Refining a Helical Minibinder Against a Nitroreductase

The starting design was a 92-residue minibinder that lay with its first helix along the surface of a nitroreductase from Mesonia. All structures and binding outcomes described here were predicted by computation, and none was measured.

Target sequence: MERTIKERRSIFPNQFTGEVIPDAKITELLELAHWAPSHRKTFPWRFHVIGGEAKIAFAEFMADTYKNTTPKFSEFKYHKLKEKVLNSSHIVIINMQPDPEKRVPEWEELAATAMAVQNLWLGATAKGLGGYWSSPSLIDKIPDYLRVADSERCLGLFYLGVPGEAELLRRERPELMNYVKWL

Starting binder sequence: QNKKEKRRKLKRKINFLENQIEFLFDQIEFLYKKLEKLKKKAKKAKGGHGGDKDETKFYQKQIDMVEEEIEILDKIVKFLEIQLKRNYKKLQ

Predicted starting complex, target first:
């Protein structure tokens, strides 16, 4: 466990081999996400999984949405958005459905969904997989693409794939005690 | 073995350059959105009854700074795009 926590990092889609992860393994990762805690057990996460042929339409949607909404168009970024989708084995769209009864503040459900994504990410790392949680501004258009209820909110995209040769760059953290106060 | 490792190092450099260029485009997009908000604030300060000349000048200074930052980032992007293209040719 401790090693996996320290090893987990963003693996960008241009680092993926292109190998396809079996759907059963995706389900295993989502099961780990589903074990995240949520205050009053609201289970606010809503995962939409894109793989296989569905990636083609989604890649076009992402690039076209960028083109139609960006204040400054970049041909490089337009094509890069397609490549991120197509290079990934799967894209897990991370949505949140606030509790209809409002039993808890929305920030707690956002936190719970983030914990679910962290569980998914740790599980992926332990299985030799990698991923990247992206939250570009265009994610506001994804609920319409999915045709989900207006209350369901997109928090981003998790690009999931098989990493190639990992870079062995050391990562440094600021000193922990800057963020800890004993009382 | 040696050729495979040199090609792998080249791909890592290409991936790094691609990620840097993308992050710079994201920053430029953020700055354009910030610029839009500042222009609206400057227009509101100027176009109100009587206007506030000090407030308008304040927002105009911020607009000038953001525009200069965008220009600098555009130049960096262009330089990195040239480096990326050179590295792609080496991969062939």
């Amino acid at each position: 466990m401790e090693r996996t926590i320290k090893e987990r990092r963003s693996i960008f889609p241009n680092q993926f081999t292109g190998e396809v992860i079996p759907d059963a393994k995706i389900t295993e990762l989502l099961e780990l996400a589903h074990w995240a805690p949520s205050h009053r057990k609201t289970f606010p996460w809503r995962f939409h999984v894109i793989g296989g042929e569905a990636k083609i339409a989604f890649a076009e949607f992402m690039a076209d949405t960028y083109k139609n909404t960006t204040p400054k168009f970049s041909e490089f970024k337009y094509h890069k958005l397609k490549e991120k989708v197509l290079n990934s084995s799967h894209i897990v769209i991370i949505n949140m459905q606030p509790d209809p009864e409002k039993r808890v503040p929305e920030w707690e459900e956002l936190a719970a969904t983030a914990m679910a994504v962290q569980n998914l990410w740790l599980g992926a790392t332990a299985k030799g997989l990698g991923g990247y949680w992206s939250s570009p501004s265009l994610i506001d258009k994804i609920p319409d693409y999915l045709r989900v209820a207006d209350s369901e909110r997109c928090l981003g995209l998790f690009y999931l794939g098989v990493p190639g040769e990992a870079e062995l760059l050391r990562r440094e953290r600021p000193e922990l005690m800057n963020y800890v106060k004993w009382l | 073995q040696n050729k495979k490792e040199k090609r792998r190092k080249l791909k890592r450099k290409i991936n790094f350059l691609e990620n840097q260029i993308e992050f710079l485009f994201d920053q430029i997009e953020f700055l354009y959105k910030k610029l839009e908000k500042l222009k609206k604030k400057a227009k509101k300060a100027k176009g109100g009854h009587g206007g506030d000349k000090d407030e308008t000048k304040f927002y105009q200074k911020q607009i000038d700074m953001v525009e200069e930052e965008i220009e600098i980032l555009d130049k960096i992007v262009k330089f990195l795009e040239i480096q990326l293209k050179r590295n792609y040719k080496k991969l062939q």

Early in that helix, binder R8 and R12 met target E165 and E167, while binder N15, E18 and N19 gathered around target N14. In the middle, binder I21 and F25 rested on target F76, and the acids E18, E22, D26 and E29 formed salt bridges with a cluster of target lysines: K77, K80 and K84. Farther along, binder Y32 lay against target P71 and K72, and binder K33 hydrogen-bonded to target S137. From the second helix, D74 paired with target K72.

The first step, N15I, was predicted to improve binding. The asparagine had rested against target N14 alone, whereas isoleucine reached both N14 and Q15. Its branched, nonpolar side chain probably covered this patch more fully, although binder D74 lost its salt bridge with target K72. The replacement was kept.

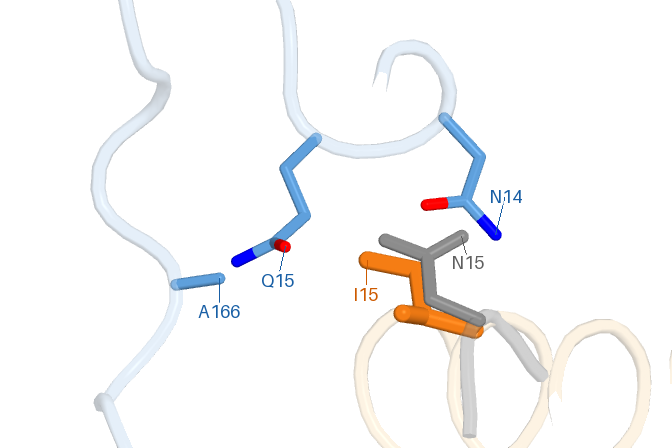
N15I beside target N14, Q15 and A166, with the old side chain in gray, the new one in orange and target residues in blue. These views use one predicted model apiece and draw its polar contacts as dashes; the discussion ignores those that don't recur across predictions.

With R8K, predicted binding was about the same. In the best design so far, the arginine only grazed target E165, and lysine did likewise. Exchanging one positive side chain for another at so marginal a contact seemed to matter little, and R8 stayed.

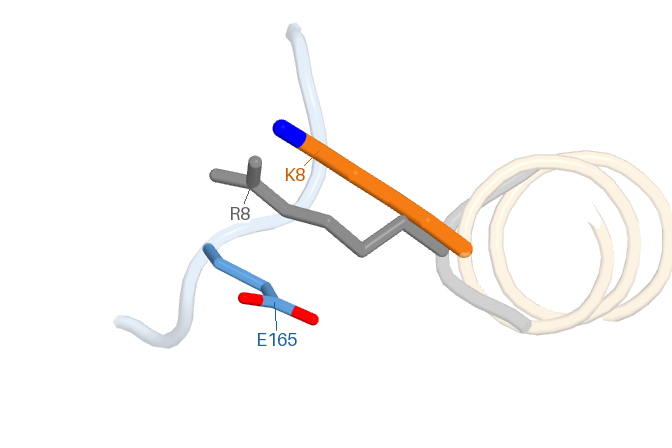
R8K near target E165.

D26K was predicted to be harmful. The aspartate's salt bridge with target K77 gave way to a hydrogen bond from the new lysine to target Y132, and binder E29 also lost its pairing with K77. Binder D74 regained its bridge to target K72, but this apparently could not offset a positive charge placed beside the lysine cluster. D26 was retained.

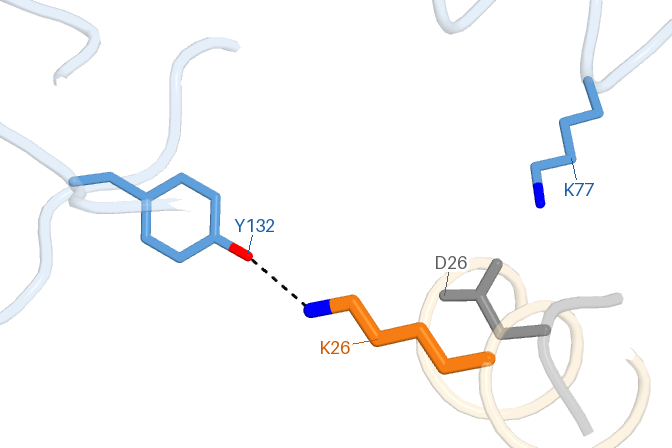
D26K with target K77 and Y132.

The next step, E18S, weakened predicted binding. Glutamate had made both a hydrogen bond to target N14 and a salt bridge with target K80, while serine managed only a hydrogen bond to K80. The short, neutral side chain presumably lacked the reach and charge to serve both partners, and it was discarded.

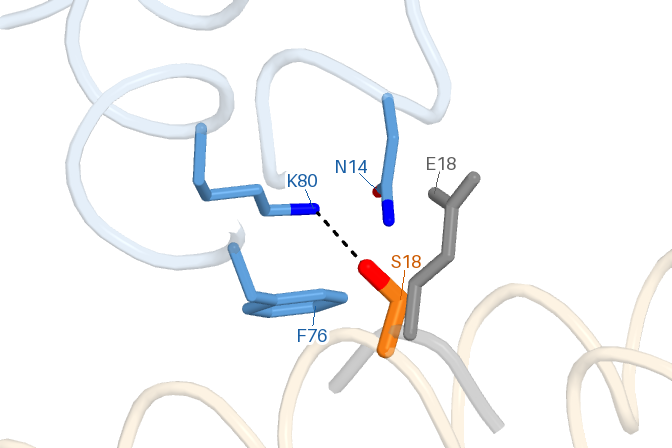
E18S among target N14, F76 and K80.

E22D was predicted to stabilize the complex. Glutamate had paired only with target K84. Aspartate formed salt bridges with both K77 and K84, made a backbone hydrogen bond with K77, and nestled against K80 and K84. The same charge on a side chain one carbon shorter appeared to fit better among these target lysines. Elsewhere, binder R12 gained a salt bridge with target E167, while binder E29 left target P71 and K77 for Y66. The best design so far now carried N15I+E22D.

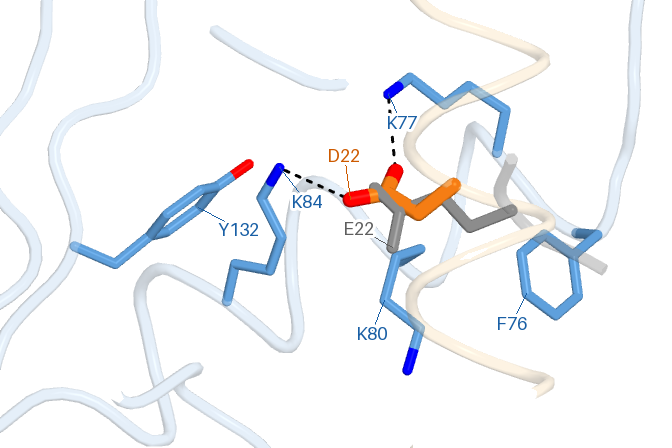
E22D surrounded by target F76, K77, K80, K84 and Y132.

At the same position, D22R was predicted to impair binding severely. The variant could not be placed reliably on the target, so its contacts were unknown. A likely cause was that a long, positive side chain had replaced a compact acid amid three lysines, turning attraction into repulsion. D22 remained.

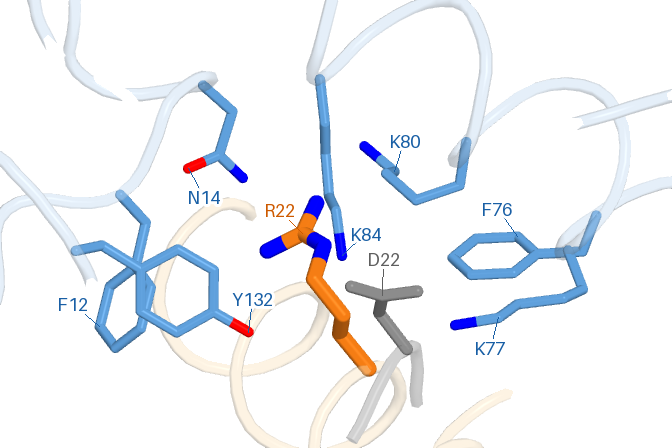
D22R overlaid on the earlier design's pose, near target K77, K80 and K84.

Predicted binding was weaker with N19T. Threonine still touched target F12 but lost the asparagine's hydrogen bond to target N14. Although binder F23 gained contacts with target F12 and Y132, the result suggested that the amide's hydrogen bond was worth preserving. The replacement was dropped.

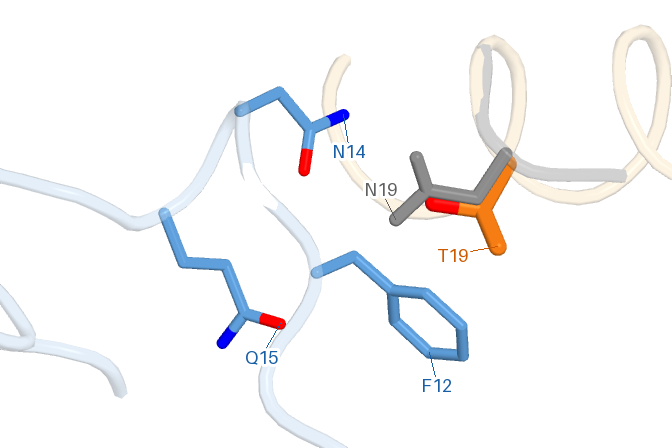
N19T next to target F12, N14 and Q15.

F25L was predicted to be harmless, though no help. Leucine lay against target S74, F76 and K77 just as phenylalanine had, which implied that a sizeable hydrophobic side chain sufficed here without an aromatic ring. The design kept F25.

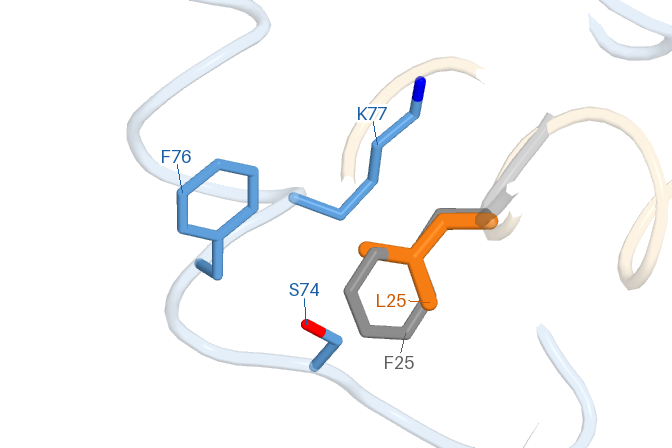
F25L against target S74, F76 and K77.

The combined step Q20E+E36Q+E81M was predicted to be helpful. Binder positions 20 and 36, in the first helix, had no lasting contact with the target before or after. In the second helix, E81 had only brushed target F76, whereas methionine settled against the ring. A flexible, nonpolar side chain suits an aromatic surface, making this a plausible explanation, but none of the three was tested alone. All were carried forward.

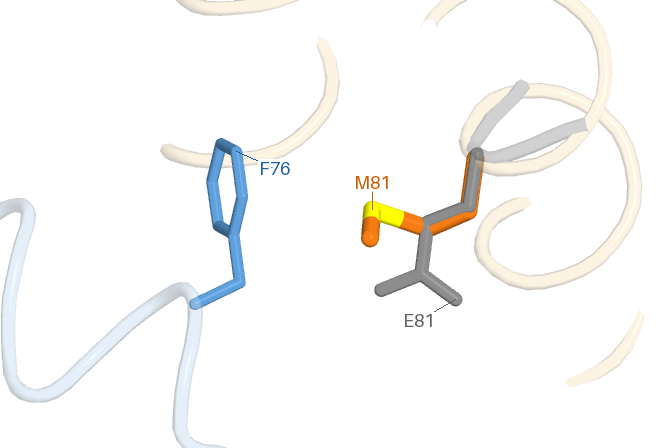
E81M beside target F76.

F25N+D26N+K33S was predicted to destabilize the complex greatly. Binder position 25 exchanged its packing against target S74, F76 and K77 for a hydrogen bond to S74. At position 26, the salt bridge with target K77 became a hydrogen bond. Binder K33 had bonded to the backbone of target S137 and paired with target D140, but serine merely skimmed target P71. Binder D22 also lost its bridge to K77, while E29 gained one. The losses of hydrophobic cover and charge pairing may all have contributed, and the set was rejected.

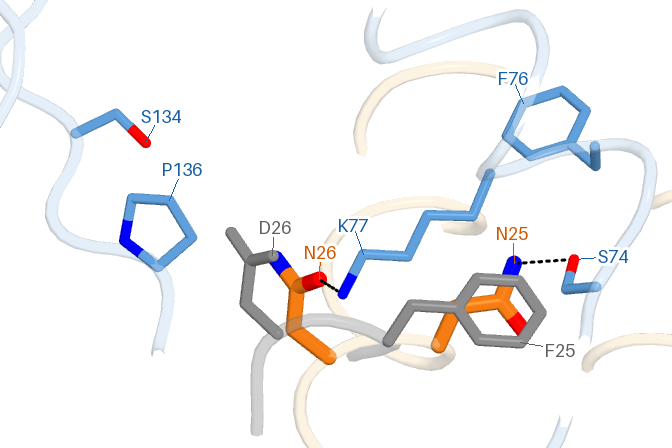
F25N+D26N with target S74, F76, K77, S134 and P136.

F16W left predicted binding essentially unchanged. Although position 16 lay in the binder's first helix, neither phenylalanine nor tryptophan engaged the target consistently, so the larger ring apparently had nothing to grip. It was not adopted.

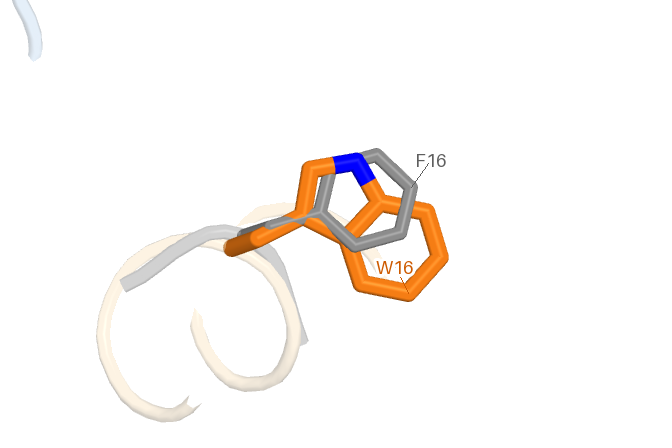
F16W, with no target residue close enough to show.

K33R was predicted to impair binding. Arginine still hydrogen-bonded to target S137, and it reached target P71 and the backbone of T69, but the lysine's salt bridge with target D140 was gone. Binder E29 also shifted off target Y66. Despite its equal charge, the broader arginine tip seemed to fit this site less well, so K33 stayed.

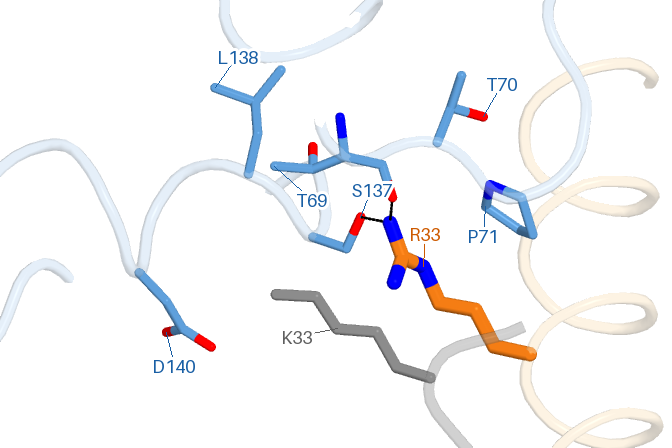
K33R among target T69, P71, S137 and D140.

The step F16W+K40R+F58E was predicted to be neutral. None of these binder positions, two in the first helix and one in the second, held a stable contact with the target in either form. That was consistent with the lack of effect, and the best design so far was unchanged.

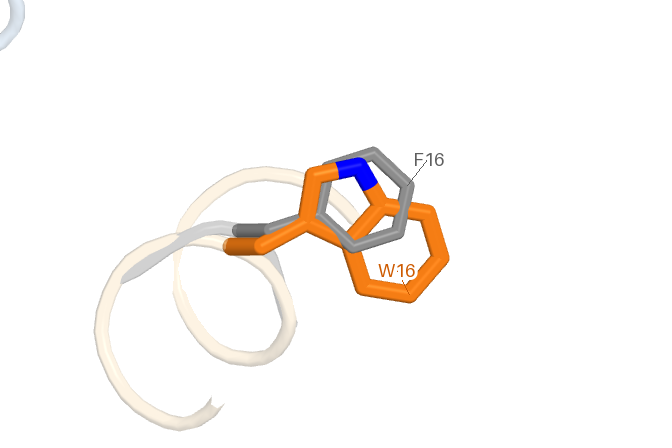
F16W in the combined variant, with no target residue near enough to draw.

D22Q+F30Y+D74Q gave weaker predicted binding. Glutamine at binder position 22 still leaned on target K80 but lost the salt bridges with K77 and K84, and glutamine at 74 lost the bridge to target K72. Position 30 scarcely met target S137 with either ring. Neutralizing two acids that faced lysines was the likeliest cause, though their shares could not be separated. None of the three was kept.

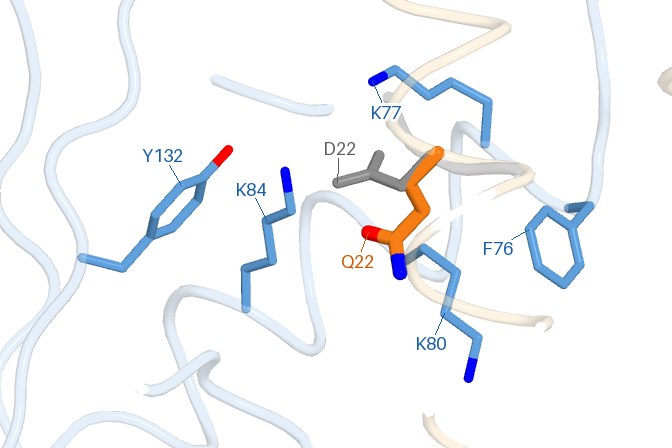
D22Q amid target F76, K77, K80, K84 and Y132.

E29I+F30L+K33T was predicted to be very harmful. Isoleucine at binder position 29 stayed against target Y66 but gave up the glutamate's packing and hydrogen bond with target T70. Threonine at 33 held neither target S137 nor D140, and position 30 remained marginal. This stretch of helix had probably lost its polar anchors, though no single replacement could be blamed. The variant was set aside.

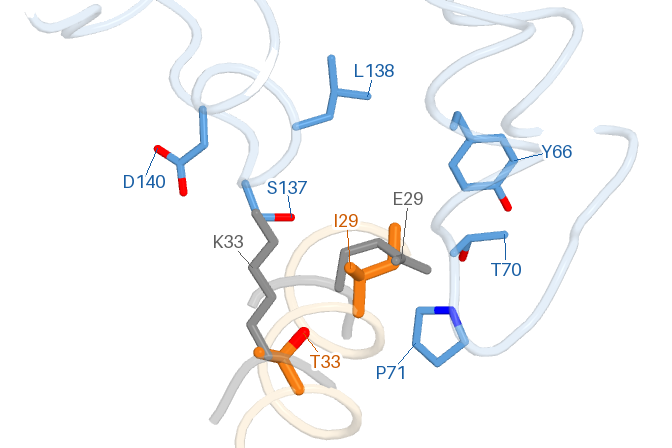
E29I+K33T near target Y66, T70, S137 and D140.

R12M made no appreciable difference to predicted binding. Arginine had formed a salt bridge with target E167, and methionine rested against the same loop residue. Either packing compensated for the lost charge pair or the pair had contributed little. R12 was retained.

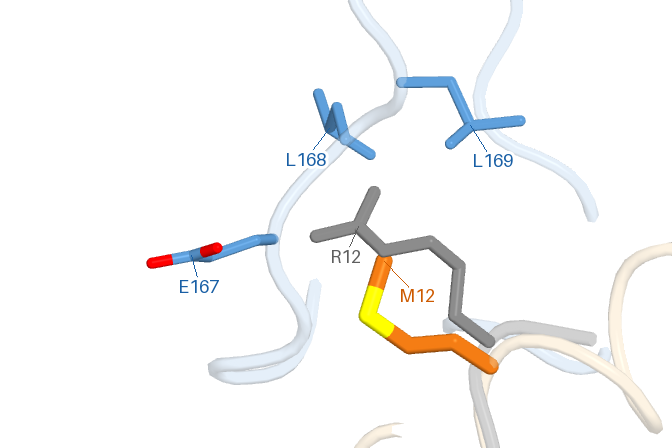
R12M beside target E167, L168 and L169.

The best design overall carried N15I+Q20E+E22D+E36Q+E81M. Its interface was modelled with confidence, and its predicted binding was far stronger than that of the starting design.

Final binder sequence: QNKKEKRRKLKRKIIFLENEIDFLFDQIEFLYKKLQKLKKKAKKAKGGHGGDKDETKFYQKQIDMVEEEIEILDKIVKFLMIQLKRNYKKLQ

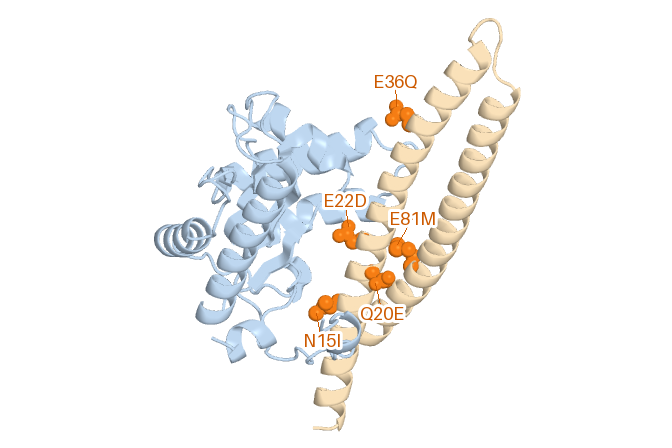
The whole final complex, with the target in pale blue, the binder in pale orange and side chains that differ from the start as orange spheres.

Against this target, the predictions favored a row of binder acids facing target K77, K80 and K84: glutamate at 18, aspartate in preference to glutamate at 22, and aspartate at 26. Beside them, the favored design covered target F76 with the binder's nonpolar I21, F25, M81 and L84, and leucine served about equally at 25. On one flank, the predictions preferred isoleucine at 15 and asparagine at 19, around target N14. On the other, they preferred lysine at 33 for target S137 and D140, with less direct support for E29 against target Y66 and T70 and for D74 opposite target K72.

The replacements tried at binder positions 8, 12, 16, 40 and 58 made little predicted difference. What the predictions disfavored was positive charge at 22 or 26, removal of the acids facing the lysine cluster, loss of the hydrogen-bonding amide at 19, and even the conservative exchange of lysine for arginine at 33.